Reworking a minibinder against a Halobacteriales phosphatase domain

The target is a tyrosine specific protein phosphatases domain-containing protein from Halobacteriales.

Target sequence: MDKITEHLWISDAEKTRQLPDNHQFDEVVTLGYYDGLGLECPEASTTGDELTFLDGPHNYEKFAAAVDYVLEALEAGDTVLVHCQAGISRSGGVCSAALAIHKDLPGEQALSIVQQARKKVYPESEIRASMKRYIDEATAESVAVKR

Starting binder: NLEEFFETLRLVLLDKMEELVQIILAHEKALEKAKKKDEEKVLKKFRKAVKKLMKRLKRRLEPVVEQFIEEEAEQQ

The two are predicted to dock like this:
């Protein structure tokens, strides 16, 4: 598992299952964990199946709900681990979107920061599209509110 | 190195296995509900979903393999 910022971490399901009971995370956000061998959701998970979705074609509202959850935790000062099955695509996209909004960064810069922390991060095209949509909509709402 | 290559390969394959299992389960459910005359249409949809998954898998594996080949060549 890899540190993106002091409060935002990324991993795969296997490493997340290995977390000790006294781990540092206030939230363990699960985006996927099914490996075809019947392995269960990591016991450390605080979200269970509520925020899971498939890599590739998926329900955008699930992606957006996952980003919202991570953002709320980060804004509360919580330390968050975000994982999927591989820690490559789904968790890469959700972390990038959350980081972009939380730190007021362009989406591609946020993705680059996530990739520096975990080099294997490579979101699928559908995940990248949801990432862009989320950031565009959040940015448009901020401008509309005017302050 | 070789360990990092196998770990990345394993993780990429696990992600696609998860997706393939869901495609198969959805197909089995669609077949169960289909009338006999609609079975060919259900099979065509399944083949298309699998074909798209295989294209995405190839696209994801190519840079992993190319990086490994490039690193091996640099150590010559």
């Amino acid at each position: 598992m890899d540190k993106i910022t002091e409060h935002l971490w990324i991993s795969d399901a296997e490493k997340t299952r290995q977390l000790p009971d006294n781990h540092q995370f206030d939230e363990v956000v699960t985006l996927g964990y099914y490996d075809g061998l019947g392995l269960e959701c990591p016991e450390a998970s605080t979200t269970g199946d509520e925020l899971t979705f498939l890599d590739g074609p998926h329900n955008y509202e699930k992606f957006a709900a996952a980003v919202d959850y991570v953002l709320e935790a980060l804004e509360a000062g919580d330390t968050v681990l975000v994982h999927c099955q591989a820690g490559i695509s789904r968790s890469g996209g959700v972390c990038s979107a959350a980081l972009a909004i939380h730190k007021d960064l362009p989406g591609e810069q946020a993705l680059s920061i996530v990739q520096q922390a975990r080099k294997k991060v490579y979101p699928e095209s559908e995940i990248r599209a949801s990432m862009k949509r989320y950031i565009d909509e959040a940015t448009a709402e901020s401008v509309a509110v005017k302050r | 190195n070789l360990e990092e290559f196998f770990e990345t390969l394993r993780l990429v394959l696990l992600d696609k296995m998860e997706e393939l299992v869901q495609i198969i389960l959805a197909h089995e459910k669609a077949l169960e509900k289909a009338k006999k005359k609609d079975e060919e249409k259900v099979l065509k949809k399944f083949r298309k979903a699998v074909k798209k998954l295989m294209k995405r898998l190839k696209r994801r594996l190519e840079p992993v393999v190319e990086q490994f080949i490039e690193e091996e060549a640099e150590q010559q």

Every structure and outcome here is a computer prediction of the interface, and none is a lab measurement.

Does D15Y/M17N rate as positive, negative or null for affinity? Result: strongly negative, the prediction says. In the starting binder, D15 on helix 1 forms a salt bridge with target R90 and a hydrogen bond to the backbone of target A86, while M17 rests against target D35. The variant cannot be placed reliably on the target. Trading a small acid for a bulky neutral ring may remove an anchor, though M17N could contribute too.

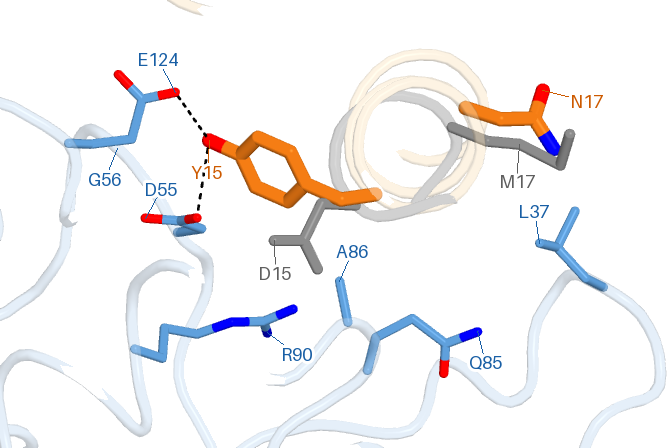
D15Y/M17N near target D55, A86 and R90, with old side chains in gray, new ones in orange and target residues in blue. In every panel, a dashed line is a polar contact in that particular model; a bond that most other predictions lack is treated as absent in the text.

Is the E18Q/V21A variant worth pursuing for binding? Result: no, it is predicted to bind far worse. Both helix 1 residues lie against target Y34, and E18 also pairs with target R90. Glutamine drops the charge and alanine offers the ring less surface, which together may explain why no dependable pose emerges.

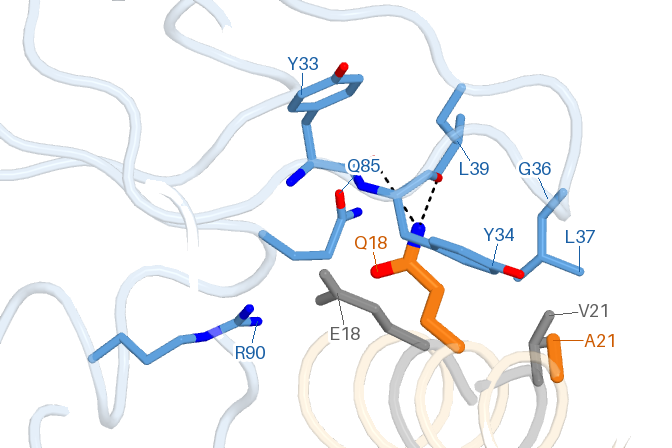
E18Q/V21A with target Y33, Y34 and R90.

Does R59Q/P63H make this a better or a worse binder? Result: a better one, as modelled. On helix 2, Q59 gives up the salt bridge from R59 to target E124, but H63 settles against target Y122, where proline had no stable contact. Binder R60 gains a hydrogen bond to that tyrosine's backbone, and binder E4 pairs with target K120. Ring packing, or a more regular helix without proline, could be responsible. This variant becomes the current lead.

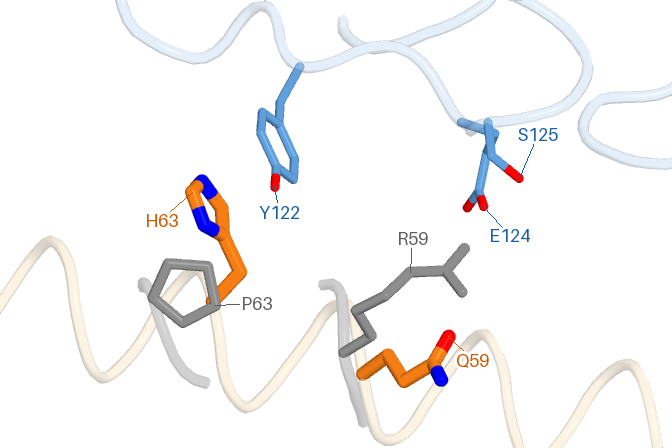
R59Q/P63H with target Y122, E124 and S125.

Would swapping the current lead for E18V/Q22T improve our hit? Result: no, a large predicted setback. In the lead, E18 both pairs with target R90 and hydrogen bonds to the backbone of target Y33. Valine can do neither and only packs against target Y34. One turn along, the shorter T22 just grazes target L54, which Q22 rested on. Both side chains seem to lack the necessary reach.

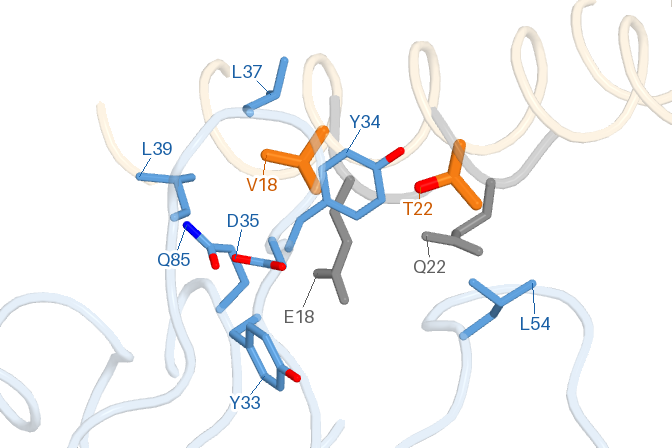
E18V/Q22T with target Y33, Y34 and L54.

Does E18Y/V21W improve binding, or is it a liability? Result: a serious liability, by the prediction. Both new rings find target L37, and Y18 still touches target Y34, but the polar links from E18 disappear. Binder D15 also leaves target A86, and Q22 leaves target L54. The added bulk appears to shift helix 1 out of its seat.

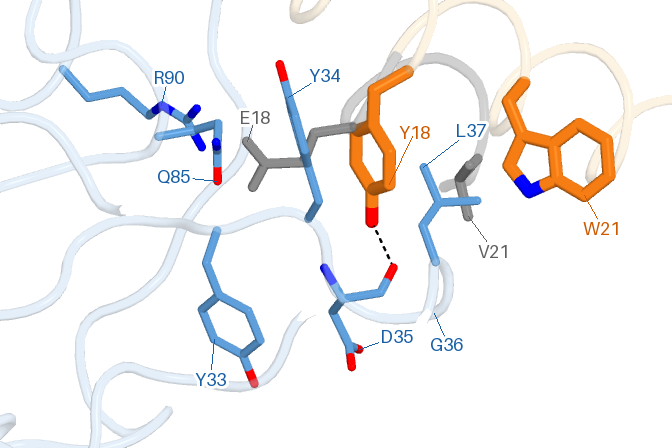
E18Y/V21W with target Y33, Y34, L37 and R90.

True or false: would L14I/E18A outperform the current lead? Result: false, it is expected to bind worse. On helix 1, I14 only brushes target Q85 and L37, little change from leucine's faint contact with Q85. A18 keeps target Y34 but loses the bonds to target R90 and Y33, making it the likelier cause.

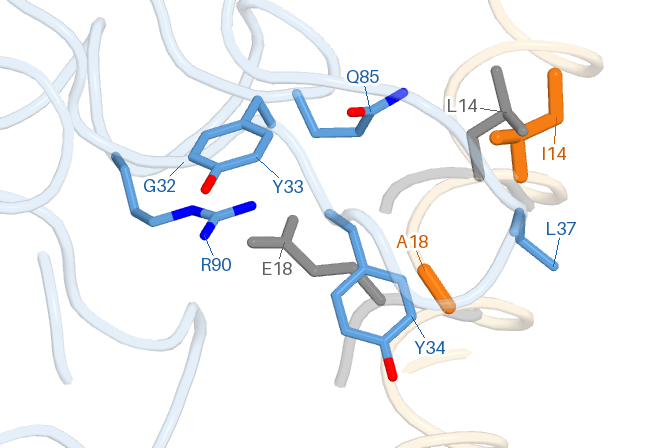
L14I/E18A with target Y33, Y34, Q85 and R90.

Is E4A/K52R positive, negative or null for affinity? Result: most likely negative, on the prediction. Alanine removes the salt bridge between E4, near the start of helix 1, and target K120. Position 52 on helix 2 has no lasting target contact as lysine or arginine, so the lost charge pair is the simplest explanation.

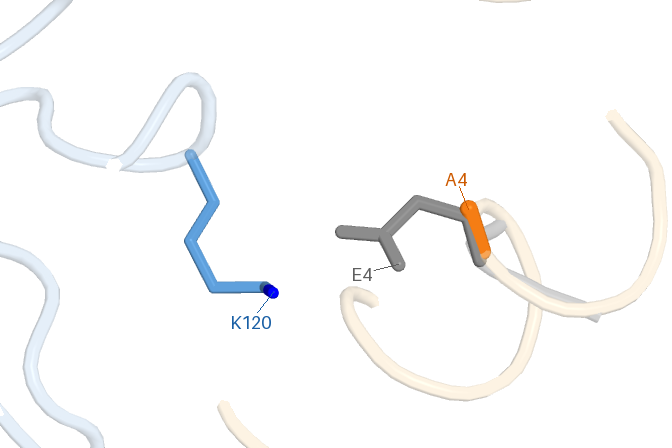
E4A beside target K120.

Is L14I/E19Y worth pursuing? Result: no, its computed binding is much worse. I14 now packs against target Q85. On helix 1, E19 skimmed target L54, D55 and P57, whereas tyrosine leans on L54. The variant even gains salt bridges elsewhere, so the contacts do not explain the drop.

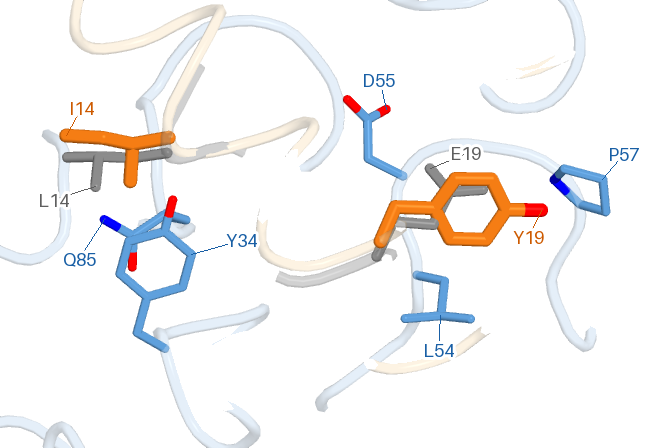
L14I/E19Y with target L54, D55, P57 and Q85.

Would L14F/R56S give a better or a worse binder? Result: a far worse one, as predicted. F14 lies against target Y34 instead of Q85. On helix 2, R56 lightly touched target D55, G56, P57 and E124, and serine keeps only a trace of the last. Binder K16 also loses its salt bridge to target D55. Removing a positive charge from this acidic patch may hurt, as may the larger ring at 14.

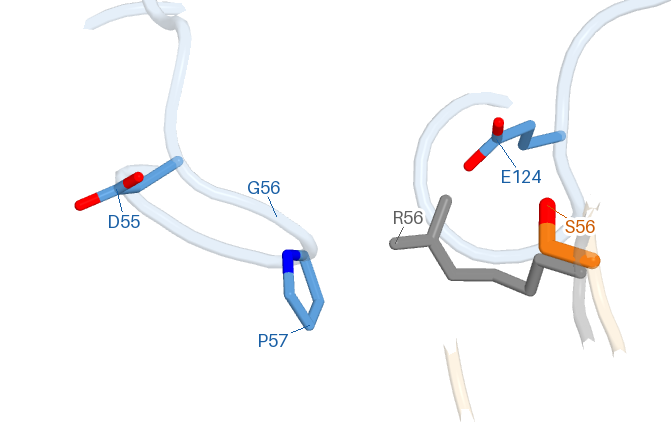
R56S with target D55, G56, P57 and E124.

Would moving to D15N/E18R improve our hit? Result: no, a major computed setback. Both binder acids paired with target R90. One is now neutral and the other positive, and the prediction finds no trustworthy pose. Lost attraction and new repulsion at R90 are a plausible cause.

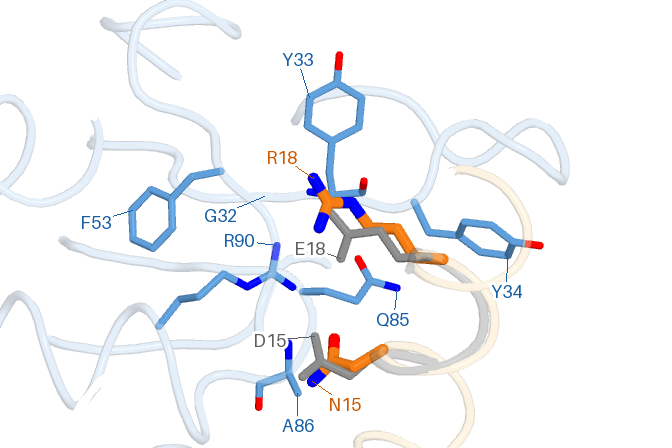
D15N/E18R laid onto the earlier design's pose, with target Y33, Y34, A86 and R90.

Is L11A/K52F an aid to binding or a liability? Result: a large predicted liability. L11 on helix 1 nestles among target D12, A86 and K120, and alanine reaches only A86. The salt bridge from binder R10 to target E14 goes too. F52 picks up target P57 and E126, apparently too little to make up for the underfilled site at 11.

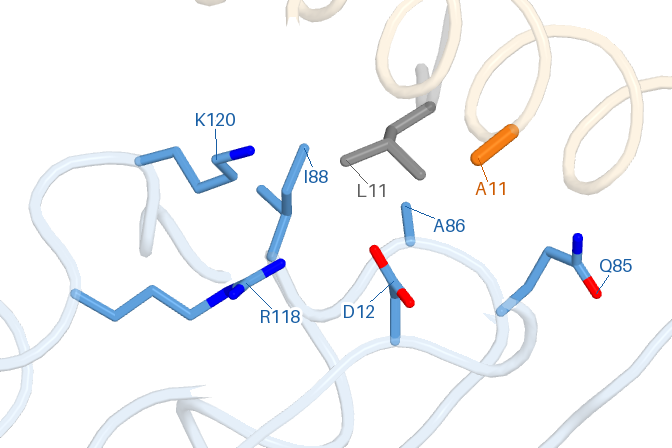
L11A with target D12, A86 and K120.

True or false: would T8D/L14P beat the current lead? Result: false, it is modelled to underperform. On helix 1, D8 turns threonine's packing against target K120 into a salt bridge, but binder E4 and L11 lose their contacts with that lysine. P14 sits against target Y34 and D35 rather than Q85. The new charge pair may merely displace an old one, and proline probably strains the helix.

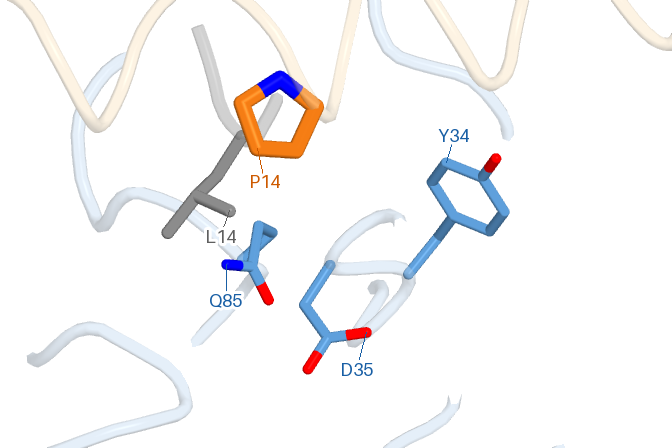
L14P with target Y34, D35 and Q85.

How does E18Q/V21H rate for affinity: positive, negative or null? Result: negative, going by the prediction. Q18 keeps the hydrogen bond to the backbone of target Y33 but offers target R90 only a neutral hydrogen bond. H21 holds target Y34 and loses valine's contact with target G36. With so much preserved, the missing charge is a reasonable suspect, although histidine may share the blame.

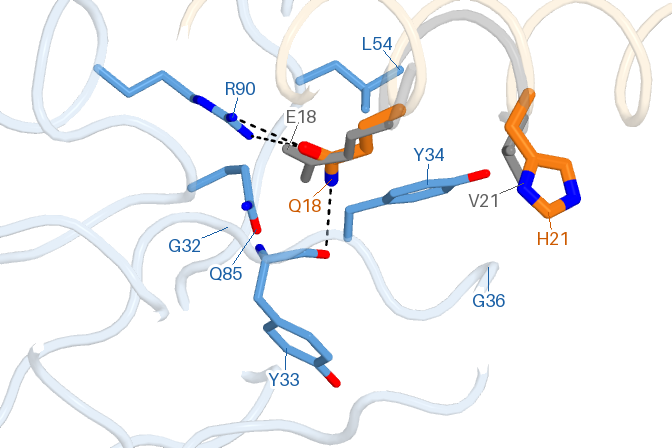
E18Q/V21H with target Y33, Y34, G36 and R90.

Is L11I/K52L worth taking further? Result: no, it is expected to bind far worse. Like alanine, I11 keeps target A86 but loses target D12 and K120, while L52 makes no lasting contact. Binder E4 and E18 lose their salt bridges to target K120 and R90. Since isoleucine matches leucine in size, shape seems to matter here too.

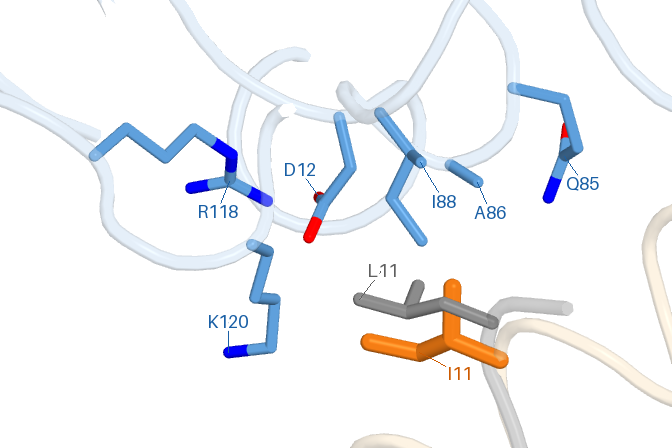
L11I with target D12, A86 and K120.

Does L13V/E19N turn this into a better or a worse binder? Result: a better binder, the modelling suggests. Position 13 on helix 1 has no stable target contact before or after. N19 replaces a glancing contact with a hydrogen bond to the backbone of target D55, and takes a negative charge away from that acid. Binder R56 now packs against target E124 and pairs with target E126. Tyrosine also removed the charge at 19, in a variant that fared badly, so asparagine's compact hydrogen bonding side chain may be what counts, though L13V could help. Both substitutions join the current lead.

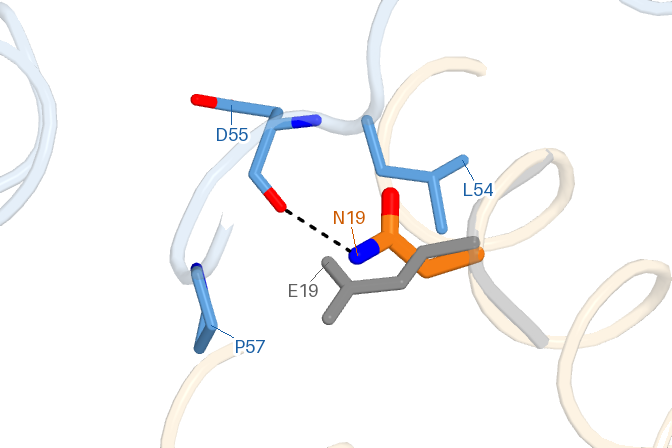
E19N with target L54, D55 and P57.

Would replacing the current lead with E7R/R60Q improve our hit? Result: no, a large setback in predicted binding. On helix 1, E7 sat near the like-charged target D12. Arginine pairs with target D12 and E14, but also comes close to the positive target K15, R118 and K120. On helix 2, Q60 hydrogen bonds to target D55 and E124, giving up R60's salt bridge to E124 and its hold on target Y122. Either substitution could account for the loss.

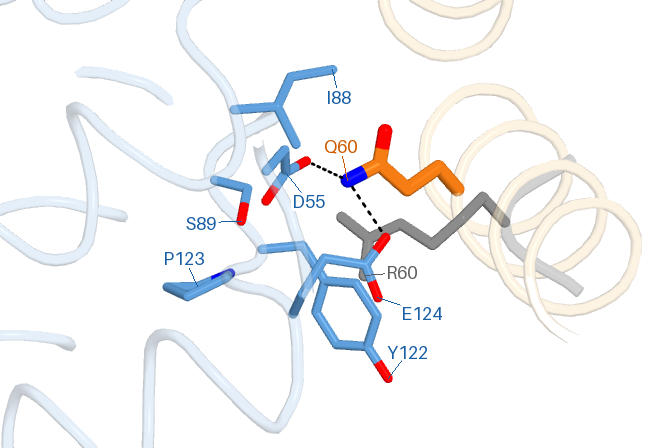
R60Q with target D55, Y122 and E124.

The best design overall carries L13V/E19N/R59Q/P63H. It is predicted to bind far better than the start, with a confidently modelled interface.

Final binder: NLEEFFETLRLVVLDKMENLVQIILAHEKALEKAKKKDEEKVLKKFRKAVKKLMKRLKQRLEHVVEQFIEEEAEQQ

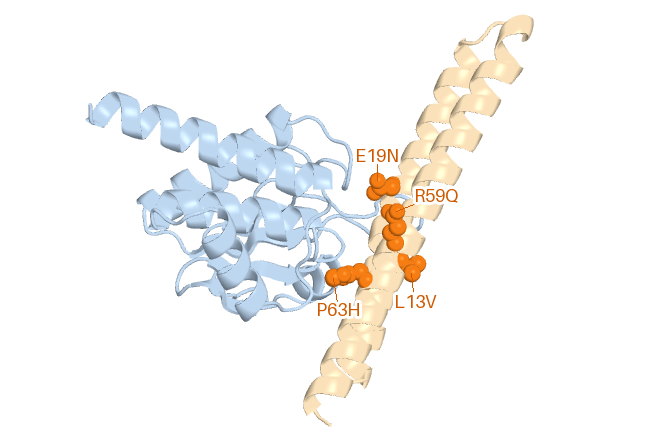
The final complex, with the target in pale blue, the binder in pale orange and the side chains that differ from the start as orange spheres.

Substitutions came in pairs, so what this target wants at any one position is an inference. On binder helix 1, the predictions favor acids at 15 and 18 facing target R90, and leucine at 11 among target D12, A86 and K120. They also favor E4 and R10 as partners for target K120 and E14, and a small neutral amide at 19 for the backbone of target D55. Binder L14, V21 and Q22 supply modest packing against target Q85, Y34 and L54.

On the target's acidic side, the predictions favor positive binder residues: K16 toward D55 and E124, R56 toward E124 and E126, and R60 toward E124 and the Y122 backbone. Binder H63 adds a ring against target Y122, while the arginine at 59 appears dispensable.

The predictions argue against removing the charges facing target R90, shrinking or reshaping binder L11, putting proline at 14, or crowding binder positions 14, 18, 19 and 21 with large aromatics. They also give little reason to chase a new salt bridge when established contacts are lost along the way.